Reading side-chain edits in a minibinder against an FHA domain

The target is an FHA domain containing protein, with the sequence: MIICSNCASRQLDGTIFCAECGASLIDASPSESTRELHPGAIESHDPLPVSGPLPADDAQTAHMVTLVVVSSRRRIEVNLSDEALIGRADPTRGIMPDIDLGPFGGYDAGVSRRHAILSYHNGAYRVEDLGSANGTFVNGRQIKPMCATPVKHGDEIMCGTLLLRLEARNRQR

The starting minibinder has the sequence: SAYFERAIRRLARLMRRFMPGVEDVEDEDILLFARARVEEVEEDPGLSREERRRLIRLVNDFLIWFFREKARRRNQ

Co-folded model of the target and the binder:
């Protein structure tokens, strides 16, 4: 048992984020926390919190979003519900993004295999960089990794050097 | 609740994105990812205190699995 320094709650040994208040219980030294995590010392054996089909597919209606590759004018149609992974496919590693920029010059543009998340919730779109090697930019400004940034119709999203325009209108021409 | 079921589904989808190729993900990046998910849970007004606890435990379970799996793959 360890004691949370922020809220004084008792937490299991090896806990990284306090379950009561969310505070980090470690520094940026993940190797020391993994040393405390013996294989089988924690009896959680579900590496995925939900196996099989997710039950709430009807909770949010999917809708059409277009990413326009500005340099080539090619269009990528996305049937977006909650979120879509943007990146460059690598089947040998099992990495298959929902939006594969590889066929659109993504490799030469420095697009990472797991580059960014495009998400939609409560009528708003957001893009979140996943620690990409060459960064994600919204309207020319680099966004902070792991920080979801609002985007709207007409905004430009650059993954590495590949420029995309978001088209997210009900009326499409 | 409907908020909890949506939060579970979102976390599961996001976590699954990192399960292939764990050896290629930097430790600092997965910790930043996890911190962002915990902050989202803490800021969601639709979640009860117990629901937040369960979601944060899920994030911790994922990190434990992630680091164990990364070590396993490097030792093979």
């Amino acid at each position: 048992m360890i004691i949370c320094s922020n809220c004084a709650s008792r937490q299991l040994d090896g806990t990284i984020f306090c379950a009561e208040c969310g505070a980090s219980l470690i520094d940026a030294s993940p190797s020391e926390s993994t040393r405390e995590l013996h294989p089988g010392a924690i009896e959680s054996h579900d590496p995925l919190p939900v196996s099989g089909p997710l039950p709430a597919d009807d909770a949010q209606t999917a809708h059409m979003v277009t990413l326009v590759v500005v340099s080539s004018r090619r269009r990528i149609e996305v049937n977006l519900s909650d979120e879509a992974l943007i990146g460059r496919a690598d089947p040998t590693r099992g990495i298959m993004p929902d939006i594969d920029l590889g066929p659109f010059g993504g490799y030469d543009a420095g697009v990472s295999r797991r580059h960014a998340i495009l998400s939609y919730h409560n009528g708003a779109y957001r893009v979140e960089d996943l620690g990409s090697a060459n960064g994600t930019f919204v309207n020319g400004r680099q966004i902070k990794p792991m920080c979801a940034t609002p985007v709207k119709h007409g905004d430009e999203i650059m993954c590495g050097t590949l420029l995309l325009r978001l088209e997210a209108r009900n009326r499409q021409r | 609740s409907a908020y909890f079921e949506r939060a579970i589904r979102r976390l599961a989808r996001l976590m699954r994105r990192f399960m292939p190729g764990v050896e290629d993900v930097e430790d600092e990046d997965i910790l930043l990812f996890a911190r962002a998910r915990v902050e989202e849970v803490e800021e969601d007004p639709g979640l009860s205190r117990e629901e937040r606890r369960r979601l944060i435990r899920l994030v911790n379970d994922f990190l434990i699995w992630f680091f164990r799996e990364k070590a396993r793959r490097r030792n093979q």

Nothing here rests on measured binding; every structure and every effect is a prediction.

What do R35->K + N60->M do to the binder's recognition of the target? Predicted recognition suffers badly. In the starting design, binder R35 rests against target F17, and binder N60 hydrogen-bonds to the backbone of target I16 and F17. The edited binder cannot be placed reliably. Methionine lacks asparagine's hydrogen-bonding amide, a plausible cause, although the two edits are not separated.

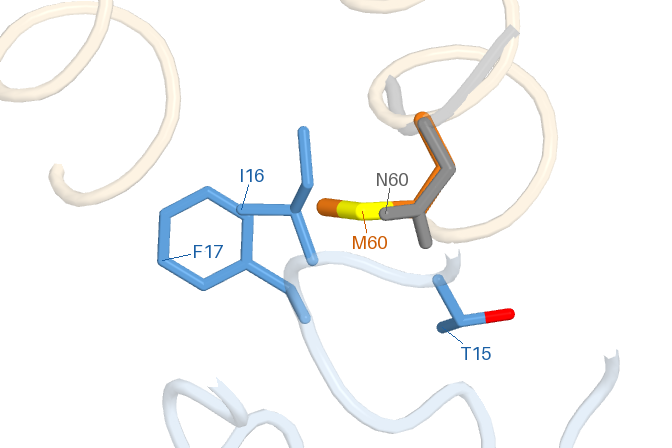
N60->M is overlaid on the earlier pose near target T15, I16 and F17, with the old side chain gray, the new one orange and target residues blue. Only one of the repeated predictions is pictured each time, with dashes for its possible hydrogen bonds; some don't hold up in repeat predictions, and the text doesn't count them.

Do R16->Q + I56->L make the binder bind better? No, it is predicted to bind worse. Binder Q16 keeps arginine's hydrogen bond to the target V50 backbone but shifts its packing from target L48 to V50 and L54. Binder L56 still touches target A19 but loses isoleucine's contact with F17. The salt bridge from binder R13 to target E83 also disappears. Either edit could be responsible.

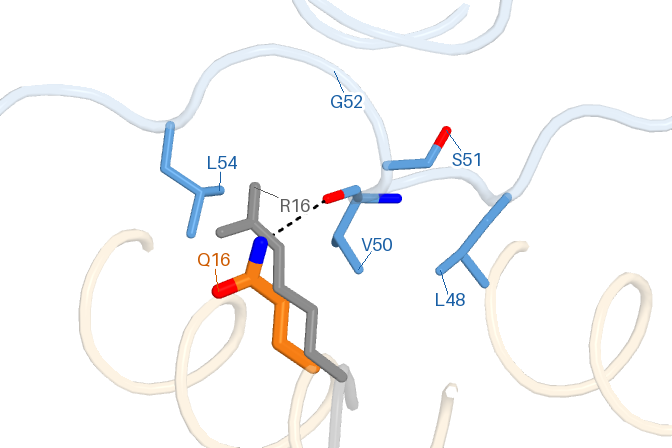
R16->Q is shown with target L48, V50 and L54.

How would M19->Y + N60->W change engagement with the target? They greatly weaken modelled engagement, leaving no dependable bound arrangement. Beforehand, binder M19 lies against target L48, and binder N60 bonds to the target backbone. Both replacements are bulky aromatics that may fit poorly, and the amide at position 60 is again gone.

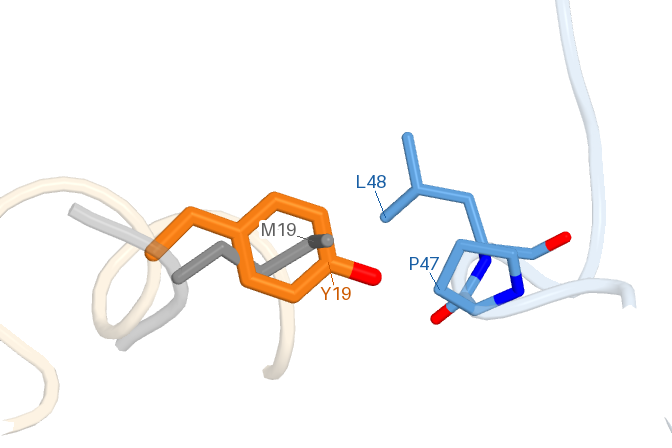
M19->Y is overlaid on the earlier pose beside target P47 and L48.

Should R57->V + L58->I be avoided? Not necessarily; the pair is predicted to be neutral. Binder position 57 only grazes target A19 with either side chain, and binder I58 meets target P49 as leucine does. A marginal contact and a conservative swap plausibly change little. The starting design remains the running best.

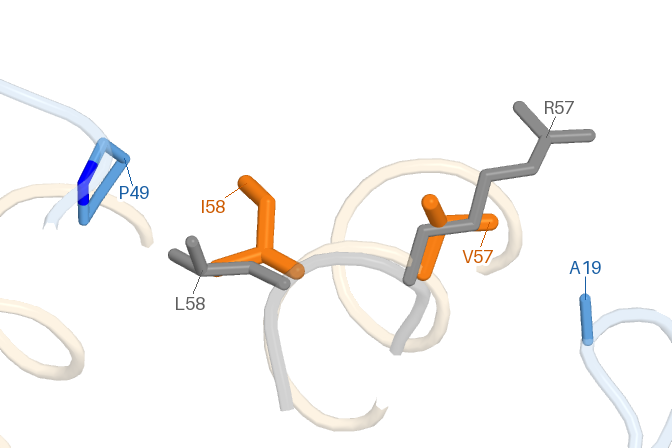
R57->V + L58->I are shown with target A19 and P49.

Do R37->E + E42->R weaken the interaction? Yes, the computed interaction weakens sharply, and no trustworthy complex emerges. In the running best, binder R37 forms a salt bridge with target E128, while binder E42 merely brushes target E20, C21 and G22. Glutamate at 37 would put another negative charge near target E128, which already has binder E40 close by, so repulsion is a reasonable suspect.

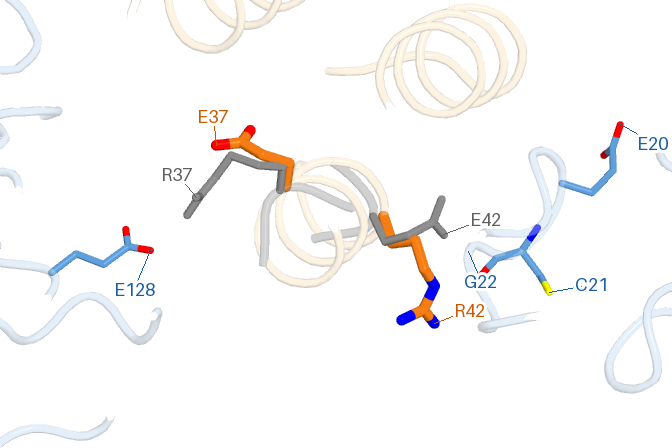
R37->E + E42->R are overlaid on the earlier pose with target E20, C21, G22 and E128.

Do L32->R + N60->L compromise binding relative to the running best? Yes, predicted binding is severely compromised. Binder L32 originally touches target M146, but the new placement is too uncertain to read contacts from. Leucine at binder position 60 is close to asparagine in size, yet its side chain cannot hydrogen-bond to target I16 and F17. The recurring losses suggest that this amide matters, though another edit always accompanies its removal.

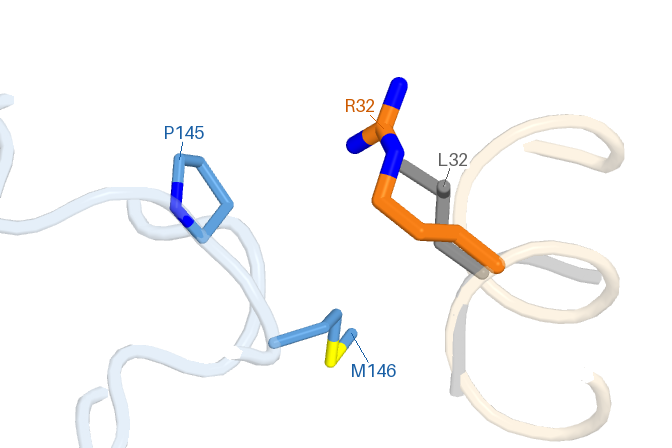
L32->R is overlaid on the earlier pose beside target P145 and M146.

What effect does L32->S have on recognition? Predicted recognition improves, and this design becomes the running best. Serine, in the binder's second helix, keeps leucine's contact with target M146. Elsewhere, binder I8 gains packing with target P49, binder R10 a hydrogen bond to target H121, and binder D24 packing with target R113. The binder may settle a little differently, but the local contact does not explain the gain.

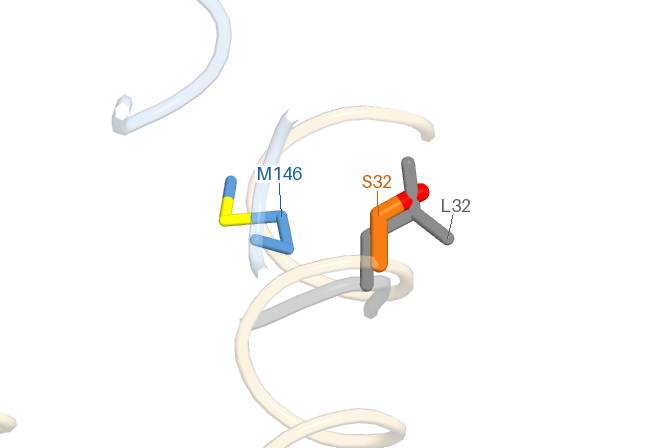
L32->S is shown with target M146.

Does the binder bind better with R17->Y + E42->R? Yes, predicted binding goes up, and both edits are carried forward. Binder Y17 trades arginine's salt bridge with target D98 for a hydrogen bond and packing there. It also adds a hydrogen bond to the target L85 backbone, while keeping the L85 packing and its own backbone bond to target R114. A ring tipped with a hydroxyl seems to suit this partly greasy, partly polar patch. Binder R42 now lies against target C21 and bonds to its backbone, so either edit may contribute. Its presence here also points to R37->E as the likelier cause of that earlier pair's loss.

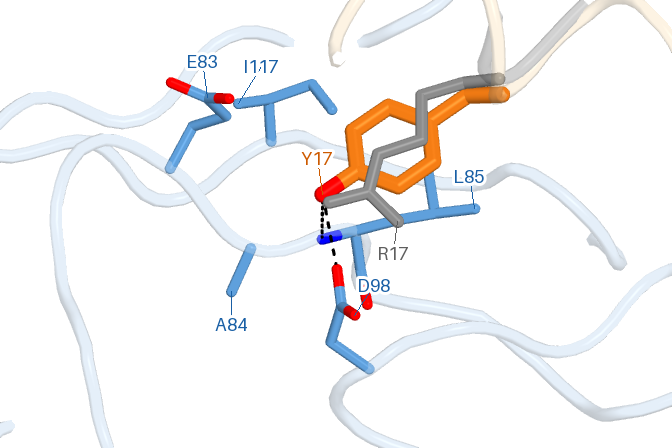
R17->Y is shown with target E83, A84, L85, D98 and I117.

How would M15->W + F67->W alter engagement? They weaken it in the model. Binder M15 nestles against target P49 and V50, whereas W15 makes no lasting target contact. Binder W67 keeps phenylalanine's contact with target I16 but loses T34, and binder L14 comes away from target I117. The larger rings may fit poorly, though their separate effects are unknown.

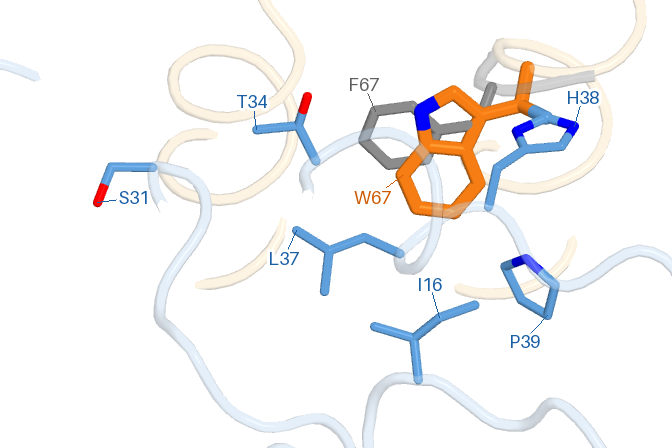
F67->W is shown with target residues including I16, T34 and L37.

Is there reason to avoid F18->Y + S32->R? Not necessarily; predicted binding is about level, and the running best stays. Binder Y18 retains phenylalanine's packing with target R114 but not L130, while binder R32 touches target M146 as serine does. Arginine's apparent acceptability here casts further suspicion on N60->L in the earlier pair.

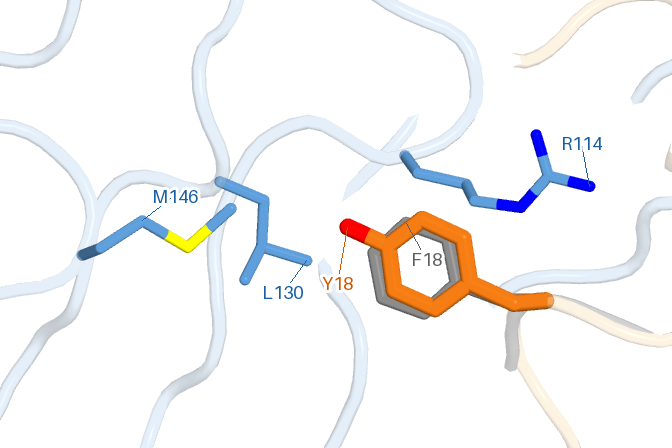
F18->Y is shown with target R114, L130 and M146.

Do P20->A + I56->L loosen the interaction? No, the modelled interaction is essentially unaffected, and neither edit is kept. In the binder's loop, A20 preserves proline's contact with target G94 and its backbone hydrogen bond to target R114. Binder L56 again loses target F17, this time without evident cost, which hints that R16->Q accounts for the earlier decline.

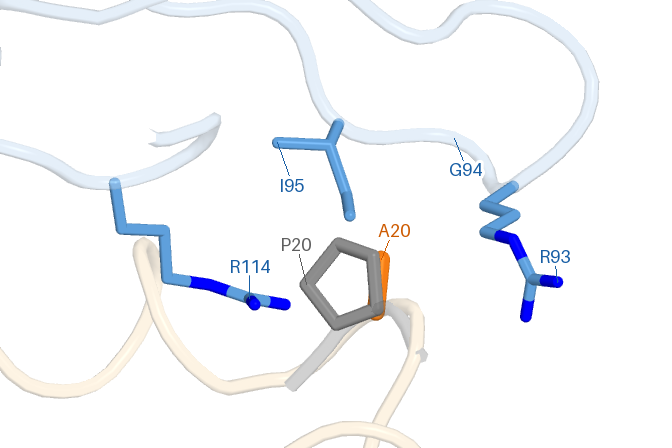
P20->A is shown with target R93, G94, I95 and R114.

Does S32->L compromise binding relative to the running best? No, it is predicted to match it, and serine stays. Both side chains contact target M146. Since this reverses an edit that helps in the starting design, serine's advantage may depend on the surrounding sequence, and it gives no general rule that position 32 should be small or polar.

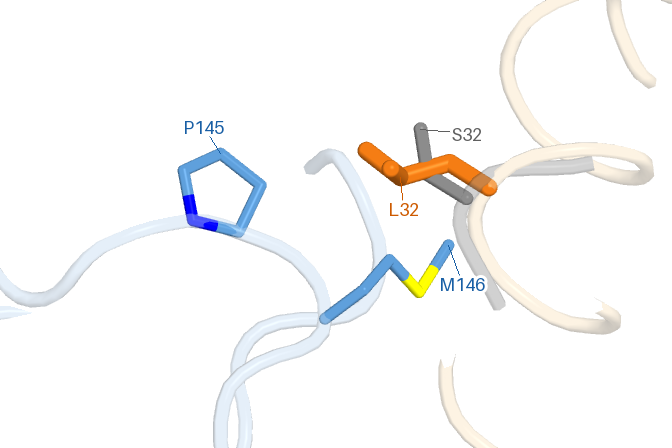
S32->L is shown with target P145 and M146.

How does V38->E affect recognition of the target? Computed recognition looks essentially the same, so valine stays. Binder E38 keeps valine's contact with target F17 but loses G22. Binder R42 gives up its hydrogen bond to target C21, while binder R35 gains one to the target G22 backbone. These shifts may offset each other.

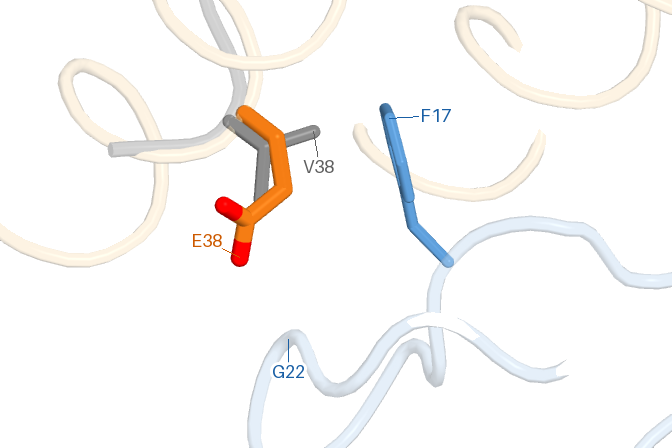
V38->E is shown with target F17 and G22.

Do Y3->Q + R35->Q improve binding? No, predicted binding stays about the same, and the running best is unchanged. Binder Y3 only skims target H121, and Q3 has no persistent contact. Binder Q35 leans on target F17 as arginine does, suggesting that this contact needs no positive charge.

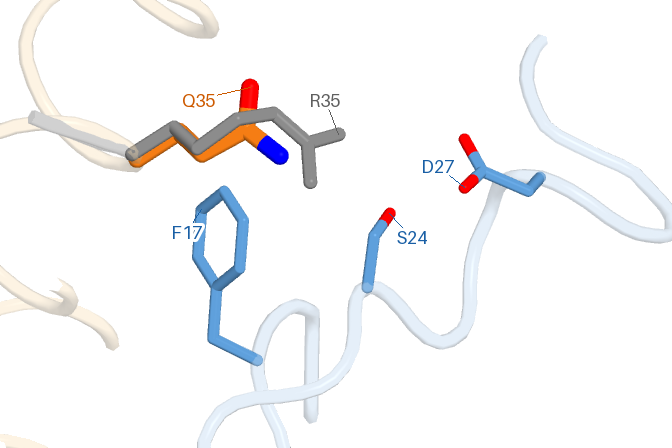
R35->Q is shown with target F17, S24 and D27.

How would E5->R + D29->T change engagement? They strengthen predicted engagement, and both join the running best. Binder E5, in the first helix, has no stable target contact, whereas R5 lies against target P55 and forms a salt bridge with D58. Binder position 29 stays peripheral, grazing target G131 and M146 before and L130 and M146 after. A positive charge beside an acidic target loop is the likelier explanation, although the edits are not tested apart.

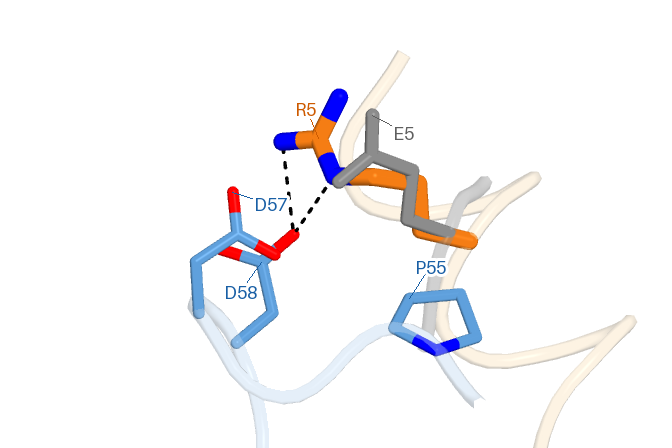
E5->R is shown with target P55, D57 and D58.

Should A12->Q + R68->K be avoided? Not necessarily; they are neutral in the prediction and are not kept. Binder Q12 contacts target L54 in place of alanine's partner, V50. Binder K68 loses arginine's packing with target P39 and only brushes I42 and H45. Contacts elsewhere both form and break, perhaps balancing out.

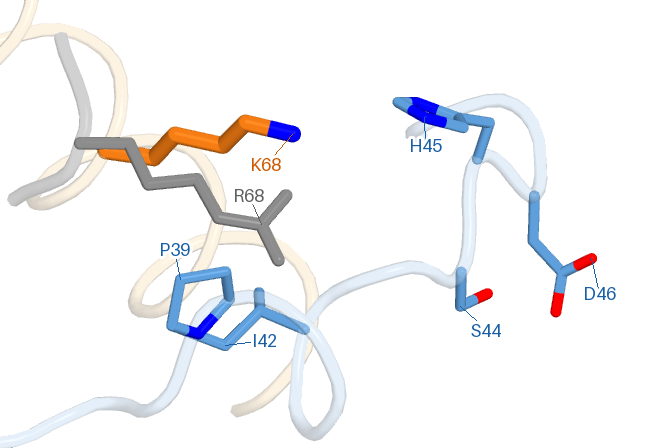
R68->K is shown with target residues including P39, I42 and H45.

The best design overall carries E5->R + R17->Y + D29->T + L32->S + E42->R. It is predicted to bind far better than the start, with a confidently modelled interface. Its sequence is: SAYFRRAIRRLARLMRYFMPGVEDVEDETILSFARARVEEVREDPGLSREERRRLIRLVNDFLIWFFREKARRRNQ

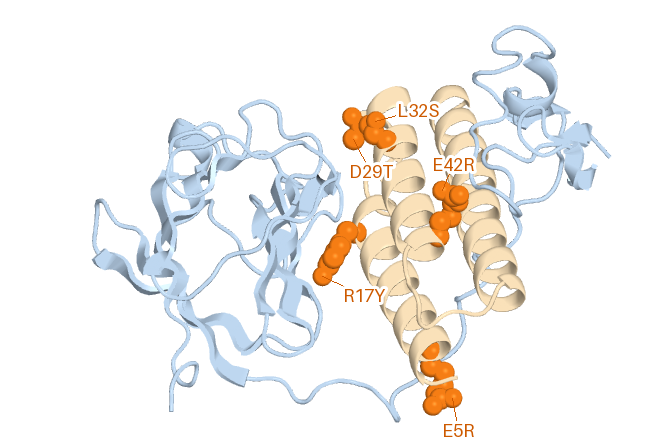
The whole final complex shows the target in pale blue, the binder in pale orange and the side chains that differ from the start as orange spheres.

For this target, the predictions favor nonpolar packing supported by backbone hydrogen bonds and complementary charges. Around target I16 and F17, they favor keeping the amide of binder N60, with binder A34, V38, I56, L63 and F67 supplying nonpolar contact. On the first helix, binder L14 and F18 cover target I117 and L130, and the favored design has tyrosine at 17 to both pack and hydrogen-bond with target L85 and D98.

The modelled charge pairing puts binder arginines opposite target acids: R5 with D58, R9 with D82, R10 and R13 with E83, R37 with E128, and R49 and R53 with E20. Binder D24 supplies the opposite charge for target R93 and R113, and binder R42 reaches the target C21 backbone.

Binder positions 3, 12, 18, 20, 32, 38, 57, 58 and 68 appear to allow some variation, as do glutamine at 35 and leucine at 56. The predictions argue against hydrophobic replacements for N60 and an acid at 37, and less strongly against glutamine at 16 and tryptophans at 15 and 67 together. Each of these cautions is inferred from paired edits.